# Substitutions in a minibinder against an S1 motif protein

A phenylalanine flanked by glycines marked the site on the target, an S1 motif domain-containing protein from Neisseriaceae. Its ring lay among strands bearing other nonpolar side chains, bordered by charged loops. The starting design, a 70-residue minibinder, met this surface mainly through its second helix. All structures and binding effects described here were computed, and none was measured.

Target sequence: MQAIIIDQTYYIYGVLKMQAIQHYGIVISWFQDKQLGVVRDKDDTGSRLLLLAADLPAGYREPKVGDEITYIAGTDDKNRPCALSPAPVVQANPAARAGDVVKEGDIVRIKVGMWDIKKNGGFGMLASEPEIPVFALGQHLNQFNVPQVGDVLKGRLKRHNNGQWLLTDIDILYPETEQ

Starting design: QSEATEELERFVAELLDTADALYRRVLRRARERSGDGFDEEDVQVEFFSVLYQRGREPFARWFRRLRRRR

The two are predicted to dock like this:
């Protein structure tokens, strides 16, 4: 019972209600020759925290600009803002970054994973491999129906200014039945 | 009503509290940078991006379960 509650919290809310607040950041610079870089918190765009190679996990030794990481905000030995316990945010499908699996303007289908009526939007994953997150907003629906988790949306991919995939010109598809 | 259902409802309520606060913070930053000329679509996409990233691994596991269900 308790493990189920913790897992649900991780799924949507995450573990960020715990005492050690976990933050999400973007690597904005990395200097391989100096073994350090800078992270900006995603929720506090004025933030600048050091990212030290010595703090990186063994499997993440060469951060790239644009990488997302999780971290605990803190300071280093010189009292400078520092990303402690940094860990890479694993891409939903690593192949998508390496080979440009989808392109702007592609017509794709996604399976809805979450929809928020008040904020009029949500996200899902490509219905086929690879697993690429795609975001969708209600103003781009061609219907006034509210998408539900598990629905399939068909639309045109747009590369949004923040680098995420946004679905536009969206039709809700119903499996093997007519609306 | 089962205990699992009540736990899900509490989890959803906590999510909505956190999501609303996050949305207001993203919106406030957009207004501070662009005044009334901000693009609301940018705010929405930023909000959902952050929400997705906070639950990325559990969401991916749940999505794989949804794909396998018939």
């Amino acid at each position: 019972m308790q493990a189920i509650i913790i897992d649900q919290t991780y799924y949507i809310y995450g573990v960020l209600k715990m005492q050690a607040i976990q933050h999400y950041g973007i690597v904005i610079s990395w200097f391989q020759d100096k073994q350090l870089g800078v992270v900006r918190d995603k929720d506090d765009t004025g933030s600048r925290l050091l990212l030290l190679a010595a703090d990186l996990p063994a499997g993440y030794r060469e951060p790239k600009v644009g990488d997302e990481i999780t971290y605990i905000a803190g300071t280093d030995d010189k009292n400078r803002p520092c990303a402690l316990s940094p860990a890479p945010v694993v891409q939903a499908n690593p192949a998508a970054r390496a080979g440009d699996v989808v392109k702007e303007g592609d017509i794709v289908r996604i399976k809805v994973g979450m929809w928020d009526i008040k904020k009029n939007g949500g996200f899902g994953m490509l219905a086929s491999e690879p697993e690429i997150p795609v975001f969708a907003l209600g103003q781009h629906l061609n219907q006034f129906n509210v998408p539900q988790v598990g629905d399939v949306l068909k639309g045109r991919l747009k590369r949004h200014n923040n680098g995420q995939w946004l679905l536009t010109d969206i039709d809700i598809l119903y499996p093997e039945t007519e609306q | 009503q089962s205990e699992a259902t009540e736990e899900l409802e509490r989890f959803v309520a906590e999510l909505l509290d956190t999501a609303d606060a996050l949305y207001r913070r993203v919106l406030r930053r957009a207004r501070e940078r662009s005044g009334d000329g901000f693009d609301e679509e940018d705010v929405q996409v930023e909000f959902f991006s952050v929400l997705y990233q906070r639950g990325r691994e559990p969401f991916a596991r749940w999505f794989r379960r949804l794909r396998r269900r018939r």

Each variant was made from the current lead, initially the starting design, and compared with it.

## F48S

With serine replacing Phe48 in helix 2, the variant ranked far lower. The ring had rested against the target's Gly121 and Gly122, among Met114, Phe123, Phe135 and Leu137. Glycines leave room for a large flat group, which a small polar serine probably could not replace. No reliable pose emerged for the variant.

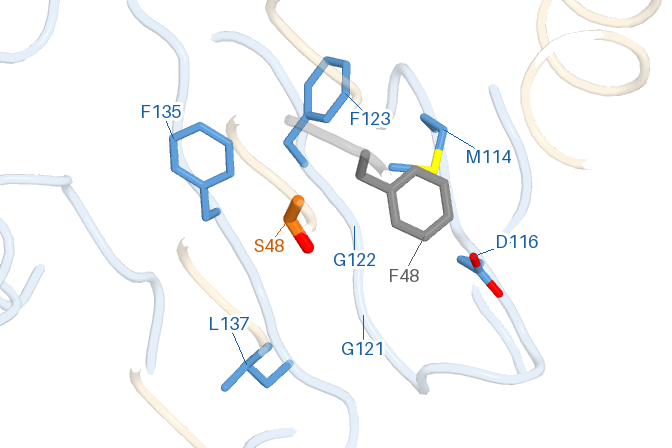
F48S, with the old side chain in gray, the new one in orange and target residues, including Met114, Phe123, Phe135 and Leu137, in blue. The close-ups each come from a single predicted structure, whose polar contacts are dashed; a bond that most other predictions lack is treated as absent in the text.

## V45A

Trimming Val45 in helix 2 to alanine was expected to give a weaker binder. Valine had touched the target's His160 and Leu166, whereas alanine reached only His160, suggesting that the branched side chain filled useful space. The binder also shifted, its Val12 gaining target Met114 and its Phe48 losing target Phe123.

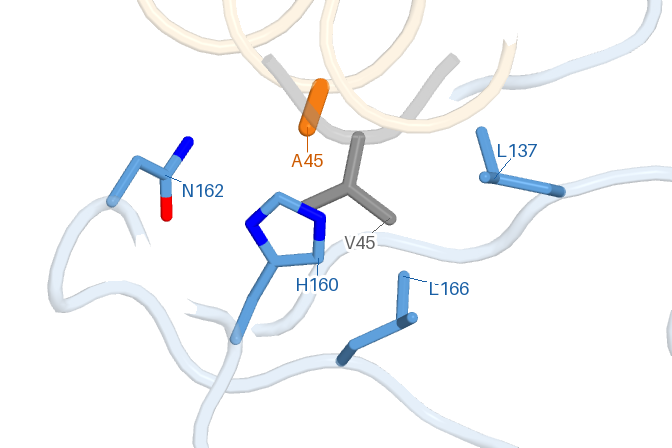
V45A beside target Leu137, His160, Asn162 and Leu166.

## A60L

Leucine in place of Ala60 in helix 2 ranked far higher, and this variant became the current lead. Alanine had made no lasting contact, but leucine reached the target's Met125, a good nonpolar match. In the adjusted pose, binder Leu8, Val12 and Trp62 met target Gly113, Met114 and Lys111, respectively, although binder Phe48 lost target Phe123. The gain may have reflected both the leucine's own packing and this broader fit.

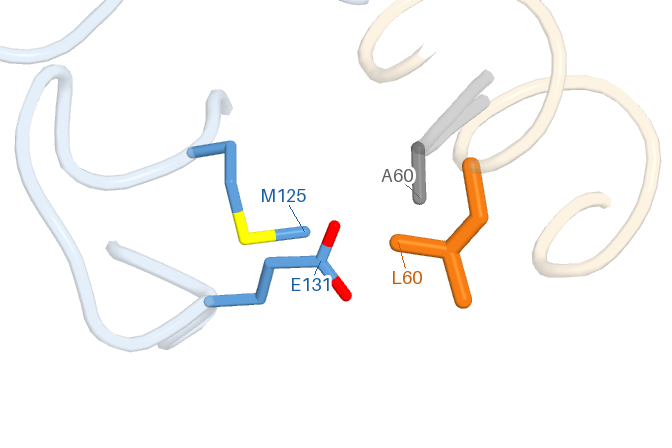
A60L with target Met125 and Glu131.

## R54Y

The variant carrying tyrosine instead of Arg54 ranked lower. Neither side chain at this helix 2 position held a consistent contact with the target. The pose moved, but the contacts did not explain the decline.

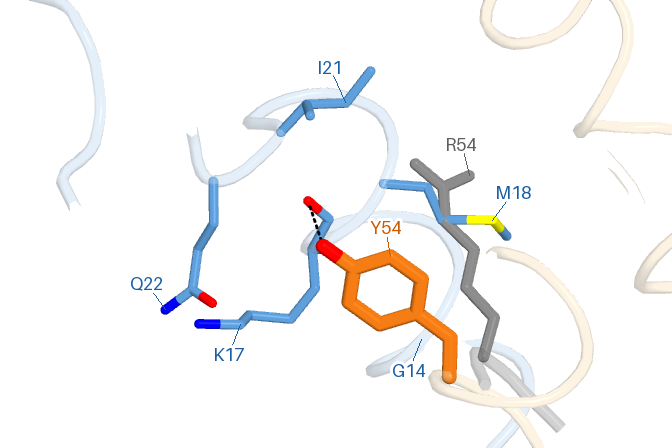
R54Y near target Lys17, Met18 and Ile21, with the old binder superimposed on the new pose.

## Y52R

A much weaker binder was expected when arginine replaced Tyr52 in helix 2. Tyrosine had lain against the target's Phe123, Met125, Pro133 and Phe135, and the variant could not be placed with confidence. This nonpolar patch probably suited an aromatic ring while offering little compensation for burying a charge.

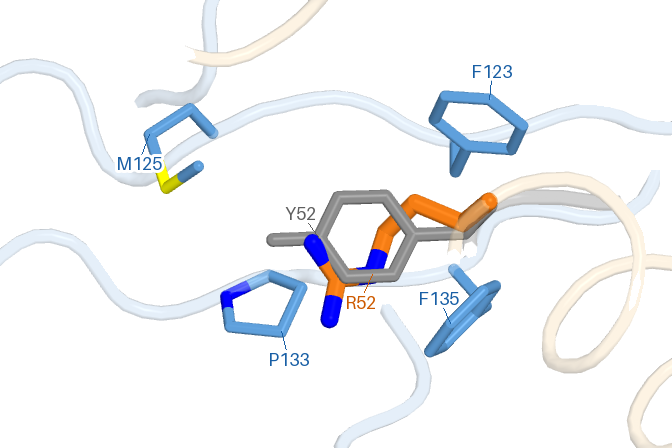
Y52R overlaid on the earlier design's pose, with target Phe123, Met125, Pro133 and Phe135.

## Q44E

Exchanging Gln44 in helix 2 for glutamate lowered the ranking. Glutamine had hydrogen-bonded to the target's Gln139 and the backbone of its Lys119. Glutamate kept only the packing against target Leu137, perhaps because a carboxylate cannot donate hydrogen bonds as an amide does. In the shifted pose, binder Glu41 bonded to Gln139 instead.

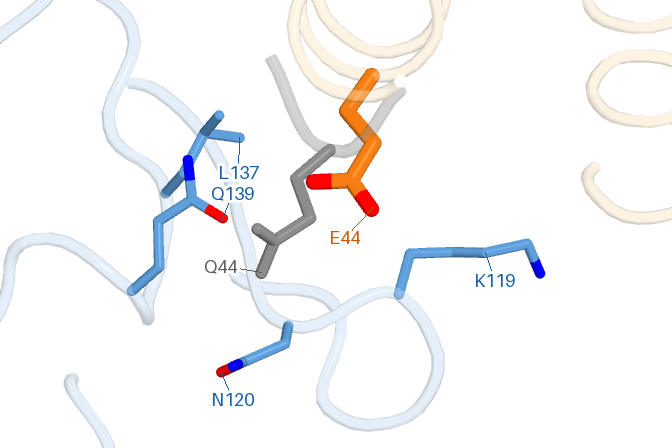
Q44E among target Lys119, Asn120, Leu137 and Gln139.

## E9A

Alanine at Glu9 in helix 1 left the ranking essentially unchanged and was not carried forward. The pose shifted and the glutamate's contact with target Val149 disappeared, suggesting that this contact contributed little.

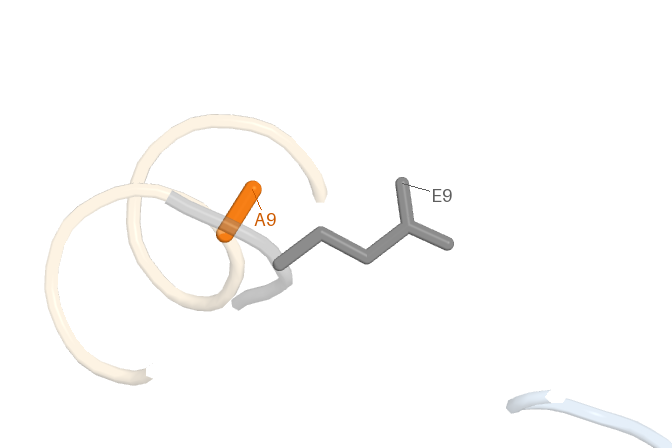
E9A, with the old binder superimposed on the new pose and no target residue close enough to draw.

## D20N

With asparagine replacing Asp20 in helix 1, the design was expected to be a weaker binder. Aspartate had formed salt bridges with Lys118 and Lys119 on a target loop, while the similarly sized but neutral asparagine made no stable contact. Charge therefore seemed to matter. As the pose moved, binder Glu46 gained a hydrogen bond to target Asn162, and binder Val45 left target Gln164.

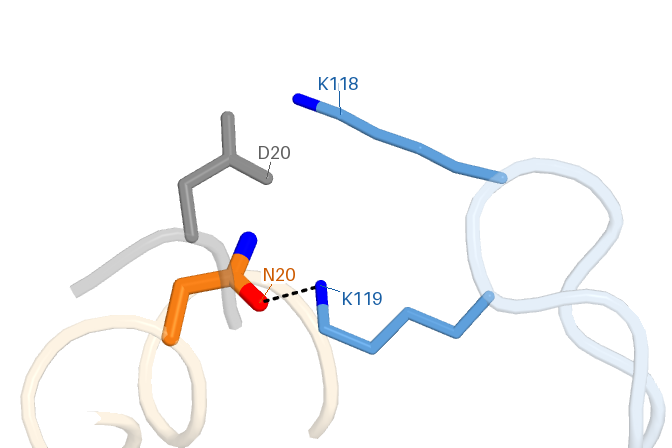
D20N beside target Lys118 and Lys119.

## F59L

The substitution of leucine for Phe59 in helix 2 ranked far lower. Phenylalanine had covered the target's Gly113, Phe123, Gly124 and Met125. Leucine retained only Phe123, and the shifted binder's Trp62 also lost Gly113. Nonpolar character alone was apparently insufficient where a flat ring could lie across strand glycines.

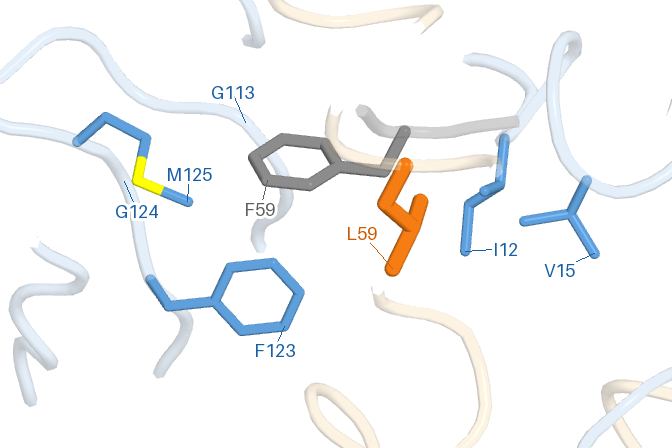
F59L with target Gly113, Phe123, Gly124 and Met125.

## R54H

Histidine at binder position 54 ranked lower than arginine. It grazed the target's Ile21, where arginine had had no regular partner, but the pose changed. Binder Leu8, Val45 and Tyr52 lost target Gly113, Gln164 and Met125, respectively, which may have outweighed a new hydrogen bond from binder Glu46 to target Asn162.

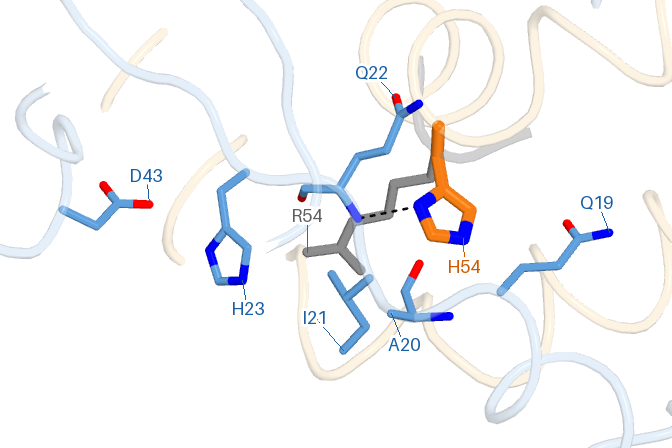
R54H near target Ile21, Gln22 and His23.

## E41Y

Replacing Glu41 in helix 2 with tyrosine was expected to make a weaker binder. Tyrosine preserved the packing against target Leu137, His160 and Leu166 and the hydrogen bond to target His140, but gave up the salt bridge to target Lys158. The missing charge was a plausible cause, although the accompanying shift also cost binder Val45 and Tyr52 some packing.

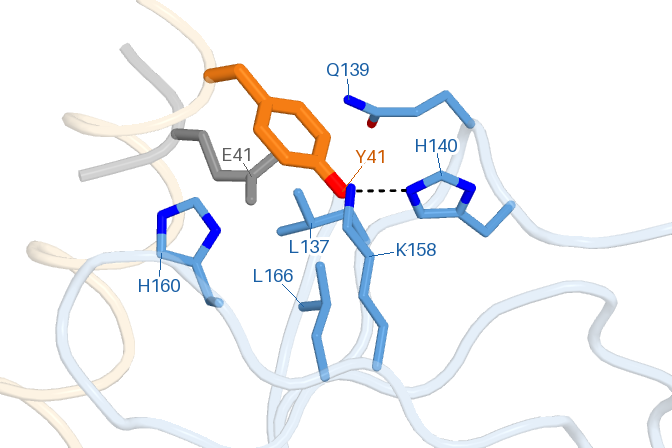
E41Y among target Leu137, His140, Lys158, His160 and Leu166.

## E41D

Shortening the binder's Glu41 to aspartate also ranked lower. In an altered pose, aspartate touched target Leu137 and hydrogen-bonded to target Gln139, but no longer engaged the target's His140, Lys158, His160 or Leu166. Taken with E41Y, this suggested that the position needed both negative charge and reach.

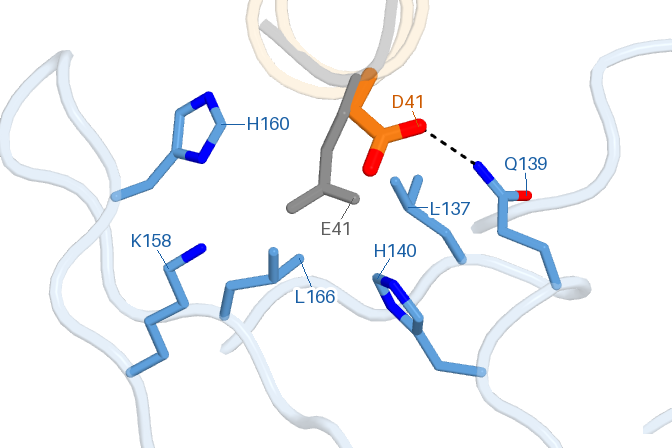
E41D with target Leu137, Gln139, His140 and Lys158.

## R29L

A lower ranking followed the substitution of leucine for Arg29 in helix 1. Neither residue engaged the target persistently, so the effect was probably indirect. The binder shifted, with the same contacts lost at its Leu8, Val45 and Tyr52 and gained at its Glu46 as in R54H.

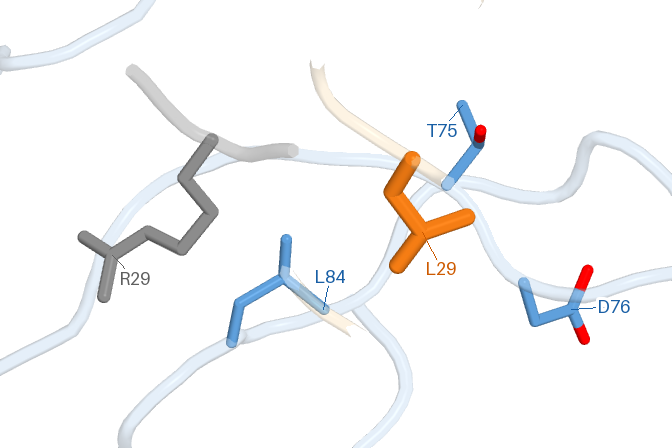
R29L near target Thr75, Asp76 and Leu84, with the old binder superimposed on the new pose.

## Y52K

The variant with lysine at binder Tyr52 was expected to be a far weaker binder. Like Y52R, it yielded no trustworthy pose. A flexible, positively charged chain again seemed a poor replacement for a ring on the nonpolar patch around target Phe123 and Phe135.

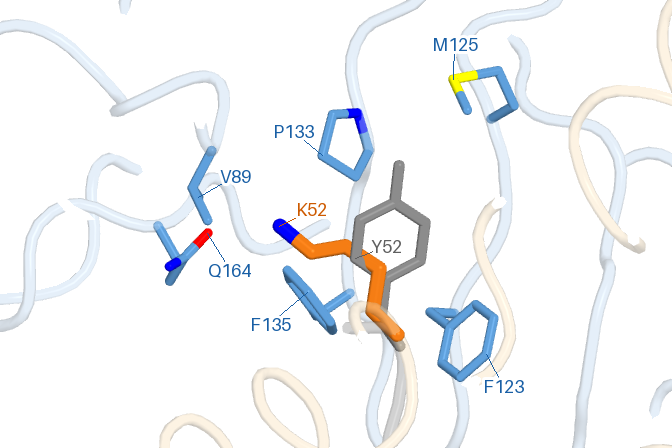
Y52K overlaid on the earlier design's pose, with target Phe123, Met125, Pro133 and Phe135.

## F47Y

Tyrosine in place of Phe47 in helix 2 was expected to give a stronger binder, and it joined A60L in the current lead. The ring still leaned on target Lys119, while the added hydroxyl hydrogen-bonded to target Asp116. Supplying a donor to that carboxylate likely explained the gain, even though binder Tyr52 lost its contact with target Met125.

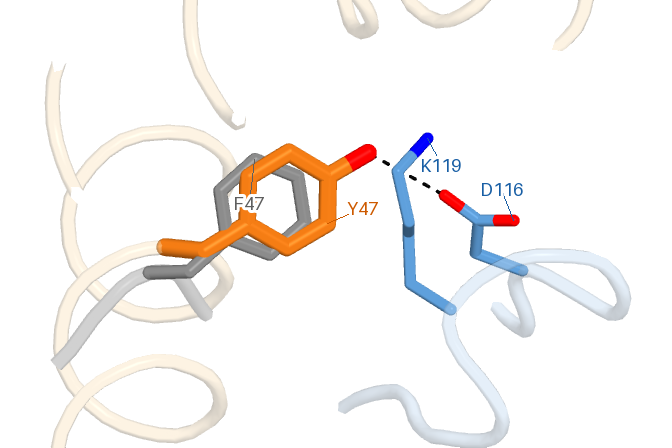
F47Y beside target Asp116 and Lys119.

## E9W

Tryptophan at the binder's Glu9 ranked lower. It lost target Val149 without finding another partner, and binder Phe63 parted from target Ala127. Because alanine had given up Val149 at little cost in the earlier lead, tryptophan's bulk was the likelier problem.

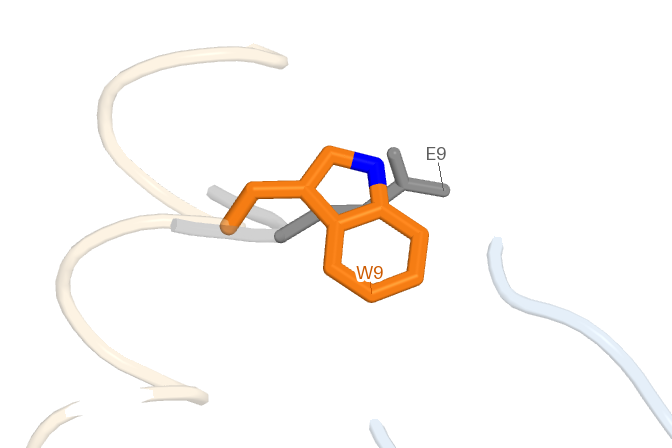
E9W, with the old binder superimposed on the new pose and no target residue within drawing range.

## R56M

Changing Arg56 in helix 2 to methionine sent the ranking far lower. Arginine had no sustained target contact in the current lead, whereas methionine settled against target Phe123. The binder moved, and its Leu15, Leu51 and Tyr52 gained packing, but its Leu8, Glu9 and Val12 left target Gly113, Val149 and Met114, respectively. The new nonpolar contacts may have come at the price of a poorer seat for helix 1.

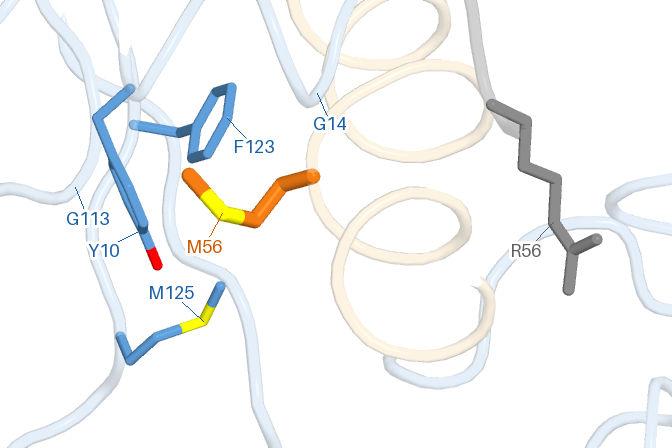
R56M near target Gly113, Phe123 and Met125, with the old binder superimposed on the new pose.

## The final design

The best design carried A60L and F47Y. It ranked far higher than the starting design, and its interface was predicted with confidence.

Final sequence: QSEATEELERFVAELLDTADALYRRVLRRARERSGDGFDEEDVQVEYFSVLYQRGREPFLRWFRRLRRRR

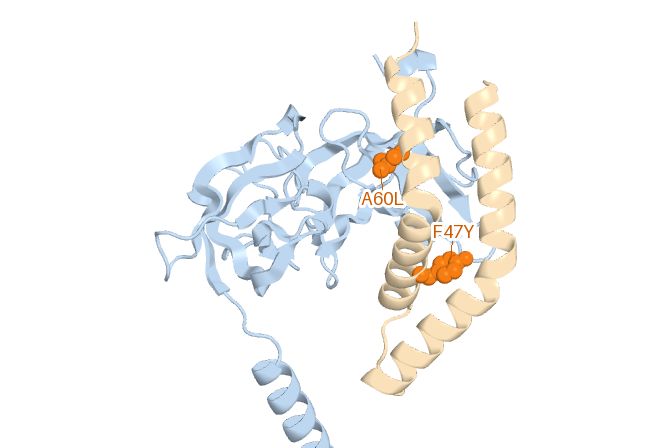
The final complex, with the target in pale blue, the binder in pale orange and the A60L and F47Y side chains as orange spheres.

## What this target wanted from a binder

The predictions favored an aromatic core on binder helix 2, with Phe48 and Phe59 over the target's strand glycines and Tyr52 on the neighboring nonpolar patch. Around that core, the binder's Val45 and Leu60 both did better than alanine.

At the rim, the predictions favored closely matched polar groups. The binder's Asp20 supplied a negative charge for the target's lysine loop, its Glu41 an acid long enough to reach target Lys158, its Gln44 a hydrogen-bonding amide, and its Tyr47 a hydroxyl for target Asp116.

The changes to avoid, by these predictions, were shrinking or charging the core aromatics, altering the charge or reach of the rim's acids and amide, and placing tryptophan at binder position 9. The binder's Arg29, Arg54 and Arg56 were also best retained: every replacement tried ranked lower, so a lack of direct contact did not make a position free to change.